Designing an antibody Fv against a Streptomyces phosphopantetheine-binding protein

The starting design is an antibody Fv whose loops sit across a largely helical face of a phosphopantetheine-binding protein from Streptomyces. All structures and binding outcomes here are computed predictions, with no experimental measurement behind them. Residues are numbered sequentially along each chain, not by an antibody scheme.

Target: MKPAEIAALMAEVLQVNEFTEHDNFFELGGSSLLAVALVSKINEKSSAEVSLIDLIYAPTAAGITERLARGGAR

Starting design: VH: EVQLLQSGAELVRPGALVKLSCKASGFNVQRLLTHWVKQRPEQGLEWFGWIFAQVGFVIYDPKFQGKASITADTSSNTAYLQLSSLTSEDTAVYYCAGRGISNRKNIYWGQGTSVTVSS VL: DVLMTQTPLSLPVSLGDQASISCRSSQSVDFGEYGNELEWYLQKPGQSPKLLIYKASNRASGVPDRFSGSGSGTDFTLKISRVEAEDLGVYYCFQEDEDNLTFGGGTKLEIK

From CDR-H2, heavy Trp50, Phe52, Val55, Phe57 and Ile59 cover a hydrophobic patch formed by target Phe26, Leu52, Ile53, Ile56 and Tyr57, while CDR-H3 reaches target Asn24 and Pro59. Light Tyr34 lies against target Ala58, Thr60 and Gly63, and acidic light-chain residues pair with target Arg67, Arg70 and Arg74. This design is the first lead.

1. Bearing heavy Phe52Trp/light Glu96Phe/light Glu98Ser, the binder is predicted to bind far less strongly. In the lead, heavy Phe52 rests on target Phe26 and Ile56, light Glu96 hydrogen-bonds to target Tyr57, and light Glu98 pairs with target Arg67. The variant cannot be placed reliably, so crowding by the larger ring and loss of polar partners both remain possible causes.

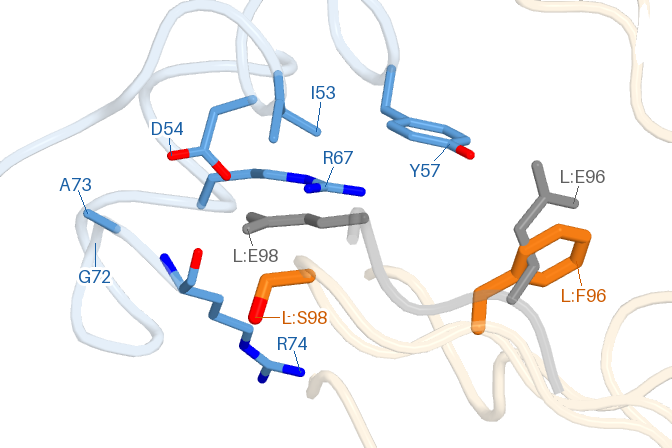
Light Glu98Ser and Glu96Phe, laid onto the earlier pose near target Asp54, Tyr57 and Arg67, with old side chains gray, new ones orange and target residues blue. The close-ups each come from a single predicted structure, whose polar contacts are dashed; a bond that most other predictions lack is treated as absent in the text.

2. Against the target, light Gly32Glu/Glu98Lys makes for a better predicted binder. Light Glu98 sat close to the like charge of target Asp54. Lysine forms a salt bridge there and adds contacts with target Tyr57, although it now lies near the positive target Arg67 and Arg74. Light Glu32 meets target Arg70, which glycine only grazed. The charge reversal is an attractive explanation, but either substitution could contribute. Both enter the current lead.

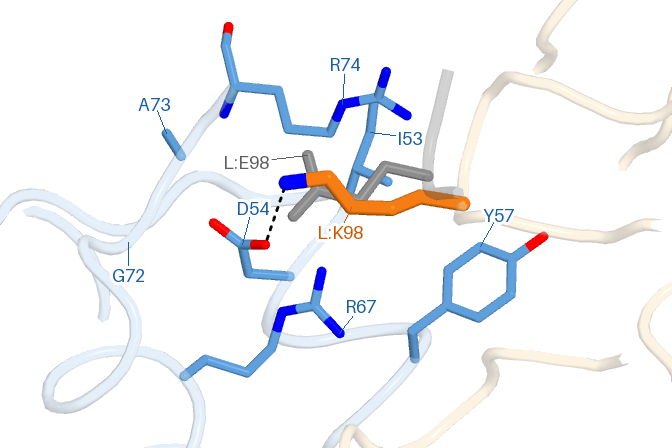
Light Glu98Lys among target Ile53, Asp54, Tyr57, Arg67 and Arg74.

3. After heavy Arg104Gln/light Asp97Ala, the binder is expected to bind much more loosely. Heavy Arg104 lay against target Tyr57, and light Asp97 held target Arg74 through a salt bridge and a backbone hydrogen bond. Alanine cannot keep that bridge, and glutamine is shorter than arginine and uncharged. No dependable pose emerges to tell the two effects apart.

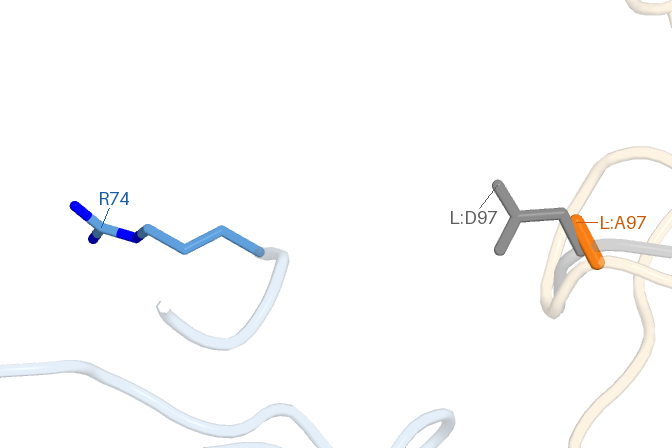
Light Asp97Ala beside target Arg74.

4. With light Gly35Asn/Asp97Glu, the binder is computed to bind much as before. Light Glu97 keeps the salt bridge to target Arg74, suggesting that either acid can serve. Light Asn35 gains packing on target Tyr57, but light Tyr34 loses its contacts with target Ala58 and Arg67, perhaps cancelling the gain. The current lead stays.

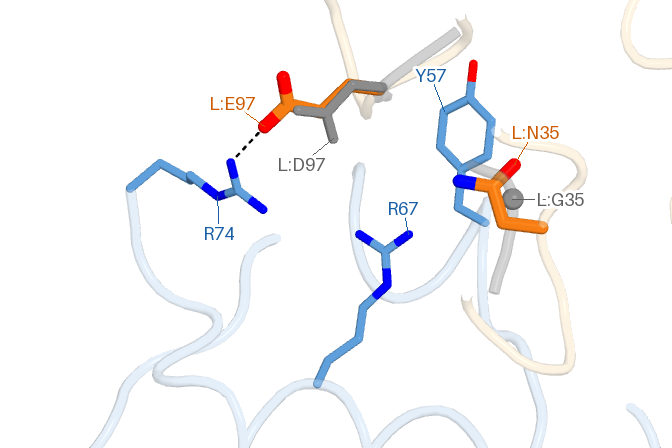
Light Asp97Glu and Gly35Asn with target Tyr57, Arg67 and Arg74.

5. For predicted binding, heavy Phe52Tyr is very harmful. One added hydroxyl, on the ring that sits against target Phe26 and Ile56, leaves the complex without a credible arrangement. I infer a snug, nonpolar site with little room for extra bulk or a polar group. That would also fit the tryptophan in design 1.

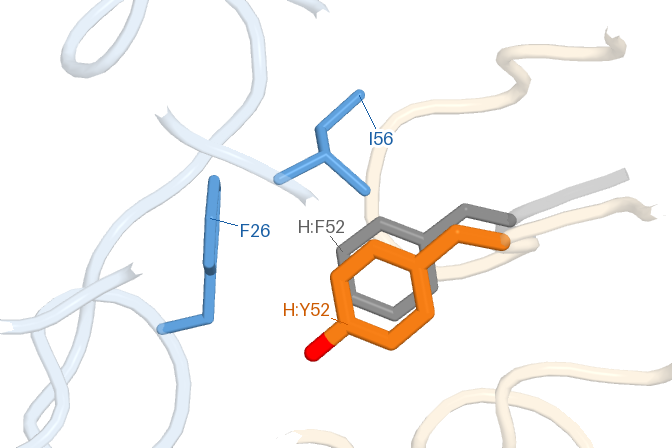
Heavy Phe52Tyr next to target Phe26 and Ile56.

6. Bearing light Phe31Pro, the binder is expected to bind with about unchanged strength. Neither residue makes a lasting contact with the target, and CDR-L1 apparently tolerates proline's backbone restriction here. The substitution is not kept.

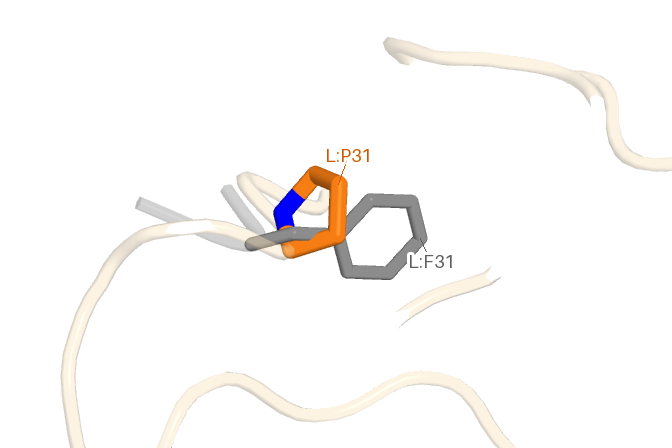
Light Phe31Pro, with no target residue close enough to draw.

7. Against the target, heavy Trp50Arg/light Tyr34Thr makes for a far worse predicted binder. Heavy Trp50 covered target Ile56 and Tyr57 and hydrogen-bonded to the latter, while light Tyr34 lay over target Ala58 and Gly63. Removing both rings, and bringing a charge to the hydrophobic patch, plausibly undermines both chains' hold. The variant has no trustworthy pose, and neither substitution can be singled out.

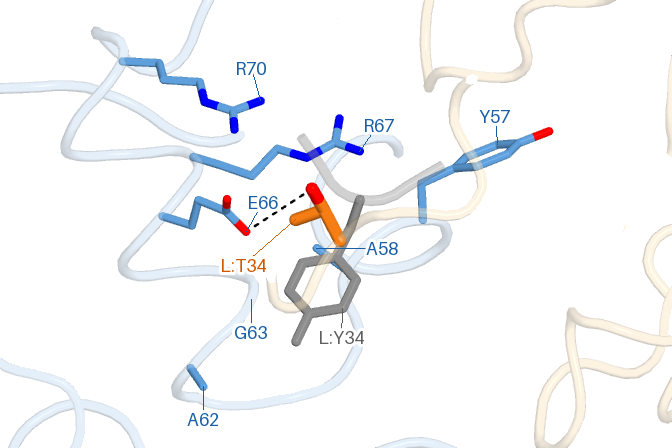
Light Tyr34Thr near target Ala58, Gly63, Glu66 and Arg67.

8. After light Glu32Arg, the binder is predicted to bind about as before. The contact with target Arg70 gives way to a glancing one with target Glu66, and heavy Ile59 comes off target Ile53. Since reversing this charge matters so little, light Lys98 looks the likelier source of the gain in design 2. The current lead keeps light Glu32.

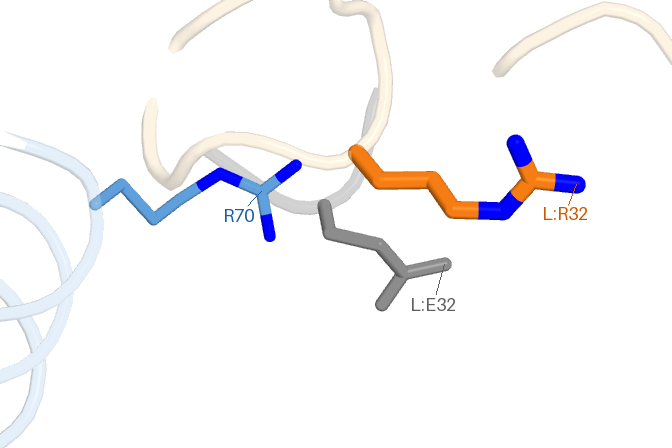
Light Glu32Arg beside target Arg70.

9. With light Lys98Ser/Leu101Glu, the binder is predicted to bind less avidly. Serine hydrogen-bonds to target Arg67 but gives up the lysine's salt bridge to target Asp54 and its packing on target Ile53 and Tyr57. Light Glu101 gains a hydrogen bond to target Tyr57 just as light Glu96 loses its own. The missing lysine is a reasonable suspect, though the new acid may share responsibility.

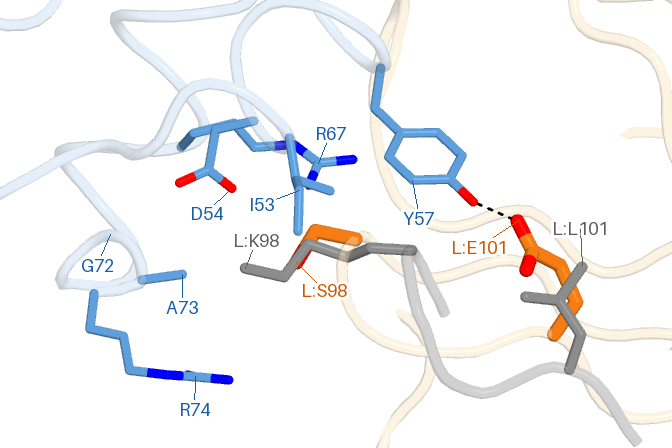
Light Lys98Ser and Leu101Glu around target Ile53, Asp54, Tyr57 and Arg67.

10. For binding to the target, heavy Phe52Tyr/heavy Val55Pro/light Gly35Arg is predicted to be severely harmful. Heavy Val55 sat against target Phe26 and Ser32, and light Gly35 only brushed target Tyr57. The variant finds no reliable placement, but heavy Phe52Tyr did that alone, so we learn little about the proline or arginine.

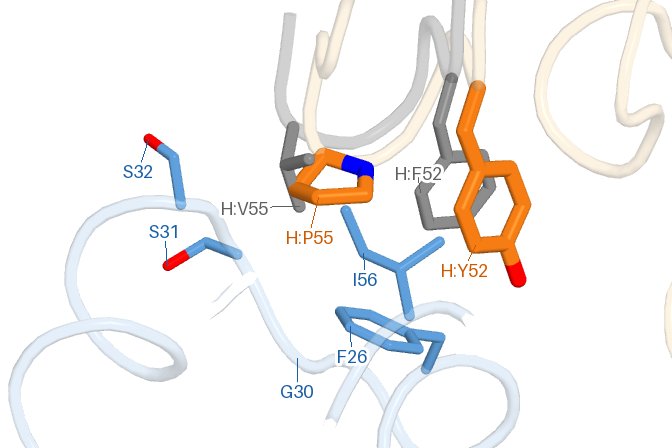
Heavy Val55Pro and Phe52Tyr, laid onto the earlier pose by target Phe26, Ser32 and Ile56.

11. Bearing light Asn100Gln, the binder has essentially the same predicted strength. Asparagine just reaches target Arg74, and glutamine makes no persistent contact, so the position seems peripheral. Heavy Arg104 picks up a hydrogen bond to the backbone of target Ile56 without evident benefit. The current lead is unchanged.

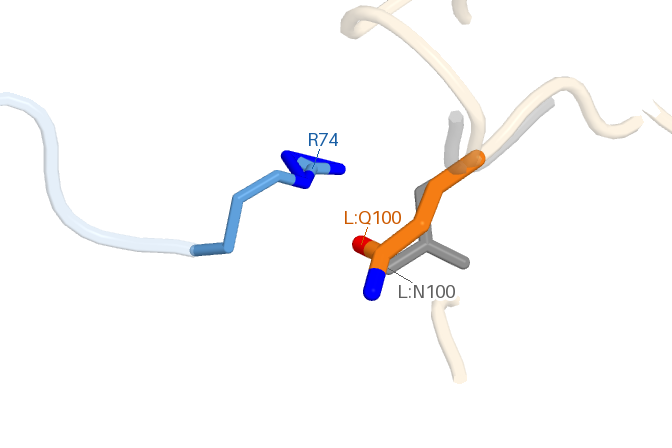
Light Asn100Gln near target Arg74.

12. Against the target, heavy Gln54Arg/heavy Lys105Glu/light Tyr34Asp makes for a worse binder in the prediction. Light Asp34 forms a salt bridge with target Arg70 but abandons the tyrosine's seat on target Ala58 and Gly63. Heavy Arg54 loses the glutamine's hydrogen bonds to the backbone of target Phe26 and Gly30, and heavy position 105 has no stable contact either way. The whole pose shifts, taking heavy Trp50 off target Tyr57 and onto target Ile53. One new ion pair apparently cannot repay those losses.

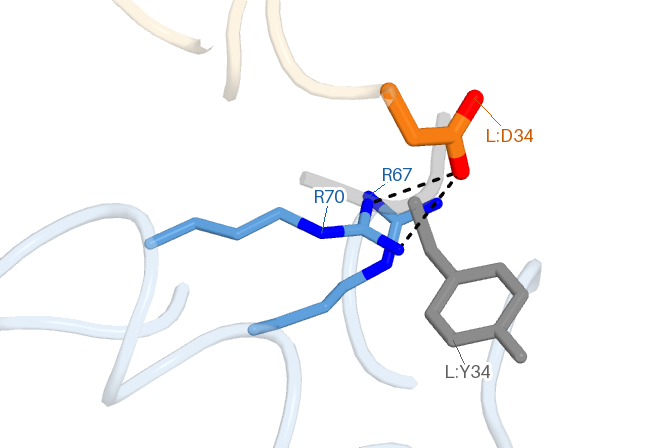
Light Tyr34Asp with target Arg67 and Arg70, the old binder laid onto the new pose.

13. After light Leu101Arg, the binder is predicted to bind tighter. Leucine hardly reached target Tyr57, whereas arginine hydrogen-bonds to it. Heavy Ile101 and Arg104 also gain hydrogen bonds, to target Asn24 and Ile56 respectively, though light Lys98 loses one to target Tyr57. Glutamate at light 101 also bonded to that tyrosine in design 9, but light Glu96 lost its bond there. Arginine may suit better because it adds a partner without displacing light Glu96. This becomes the current lead.

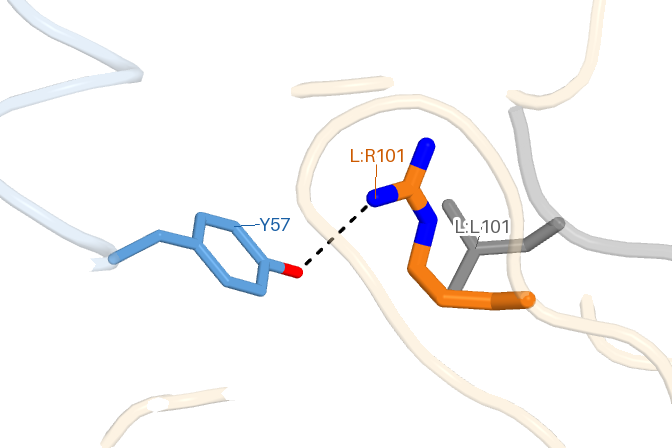
Light Leu101Arg beside target Tyr57.

14. With heavy Leu33Ile/heavy Gln54Arg/light Glu33Leu, the binder is expected to bind more avidly. Light Leu33 trades a salt bridge with target Arg67 for packing along target Glu66, Arg67 and Arg70, whose aliphatic stems can accommodate a nonpolar neighbour. Heavy Arg54 lies on target Phe26 and bonds to its backbone, though no longer to target Gly30, while heavy Ile33 eases away from target Ile56. Nearby, heavy Arg31 gains a salt bridge to target Glu27. Credit cannot be divided, and heavy Gln54Arg also appeared in design 12, which was predicted to be weaker. All three join the current lead.

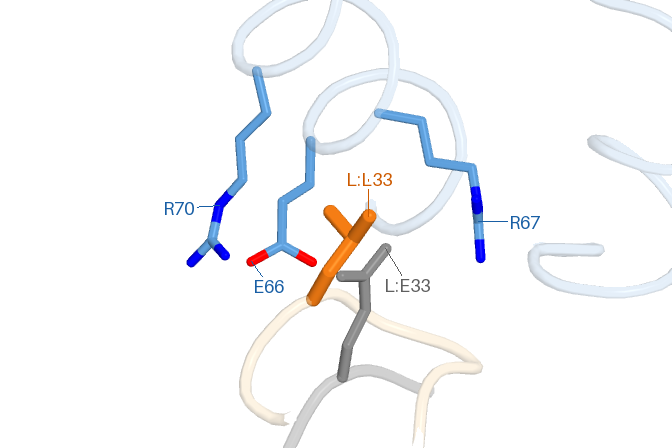
Light Glu33Leu against target Glu66, Arg67 and Arg70.

15. For predicted binding, heavy Phe52Tyr/Val55Thr/Phe57Asp is highly damaging. Each substitution brings a polar group to a nonpolar contact, including a charge where heavy Phe57 covered target Leu52, Ile53 and Ile56. No convincing pose results, but heavy Phe52Tyr could again account for that by itself.

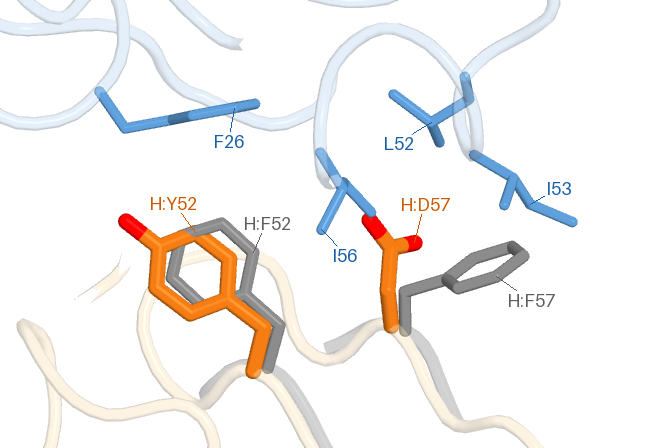
Heavy Phe57Asp and Phe52Tyr, laid onto the earlier pose by target Phe26, Leu52, Ile53 and Ile56.

16. Bearing light Asp30Trp/Tyr34Thr, the binder is expected to bind far less strongly. Tryptophan cannot replace light Asp30's salt bridge to target Arg70, and threonine is probably too small to span target Ala58, Pro59 and Gly63 as the tyrosine did. With the placement uncertain, either or both may be responsible.

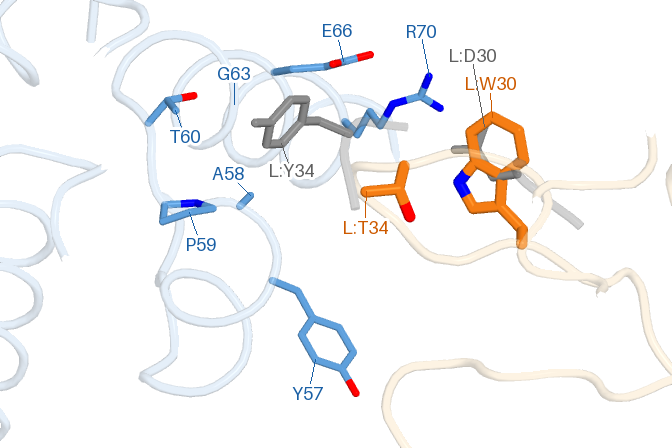
Light Tyr34Thr and Asp30Trp near target Ala58, Pro59, Gly63 and Arg70.

17. Against the target, heavy Ile101Tyr/light Tyr34Met/light Glu96Ile makes for a much poorer predicted binder. Heavy 101 grows bulkier beside target Asn24 and Glu27, light 34 loses its flat ring, and light 96 can no longer offer its side-chain hydrogen bond to target Tyr57. The model gives no secure pose from which to choose among these causes, and the current lead stands.

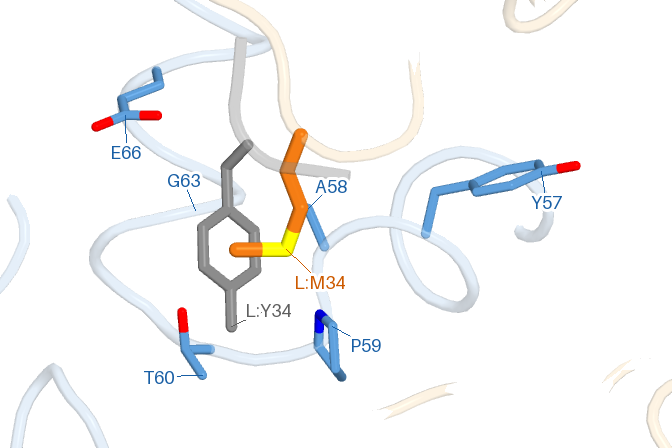
Light Tyr34Met near target Ala58, Pro59, Thr60 and Gly63.

The best overall is design 14, which carries heavy Leu33Ile/Gln54Arg and light Gly32Glu/Glu33Leu/Glu98Lys/Leu101Arg. Its interface is modelled with confidence, and it is predicted to bind far better than the start.

Final design: VH: EVQLLQSGAELVRPGALVKLSCKASGFNVQRLITHWVKQRPEQGLEWFGWIFARVGFVIYDPKFQGKASITADTSSNTAYLQLSSLTSEDTAVYYCAGRGISNRKNIYWGQGTSVTVSS VL: DVLMTQTPLSLPVSLGDQASISCRSSQSVDFELYGNELEWYLQKPGQSPKLLIYKASNRASGVPDRFSGSGSGTDFTLKISRVEAEDLGVYYCFQEDKDNRTFGGGTKLEIK

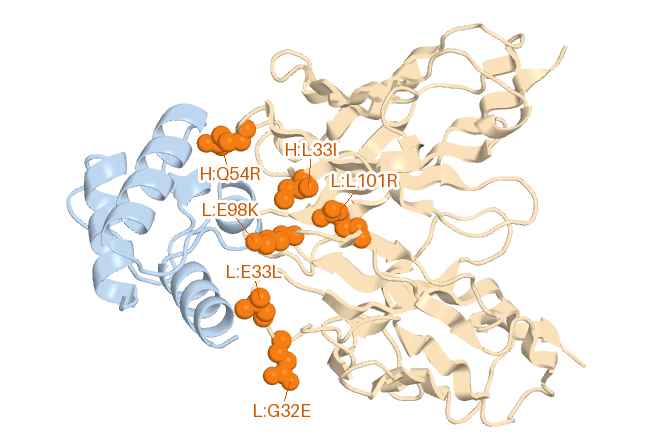
The final complex, with the target pale blue, the binder pale orange and side chains that differ from the start as orange spheres.

The predictions favor a hydrophobic CDR-H2 over target Phe26, Leu52, Ile53 and Ile56, built from heavy Trp50, Phe52, Val55 and Phe57. Phenylalanine at heavy 52 is the clearest requirement, since even tyrosine is poorly tolerated. Target Tyr57 is best served by several hydrogen-bond partners: heavy Trp50, light Glu96 and light Arg101. Light Tyr34 seems worth keeping over target Ala58, Pro59 and Gly63, because every design replacing it fares worse, although none replaces it alone.

Around this core, the predictions favor charges matched to their neighbours: lysine at light 98 for target Asp54, arginine at heavy 31 for target Glu27, and an acid at light 30 for target Arg70. Leucine at light 33 fits along the stems of target Glu66, Arg67 and Arg70, while the changes tried alone at light 31, 32 and 100 offer little. The predictions argue against adding bulk or polarity at heavy 52, and against giving up aromatic packing for a single salt bridge.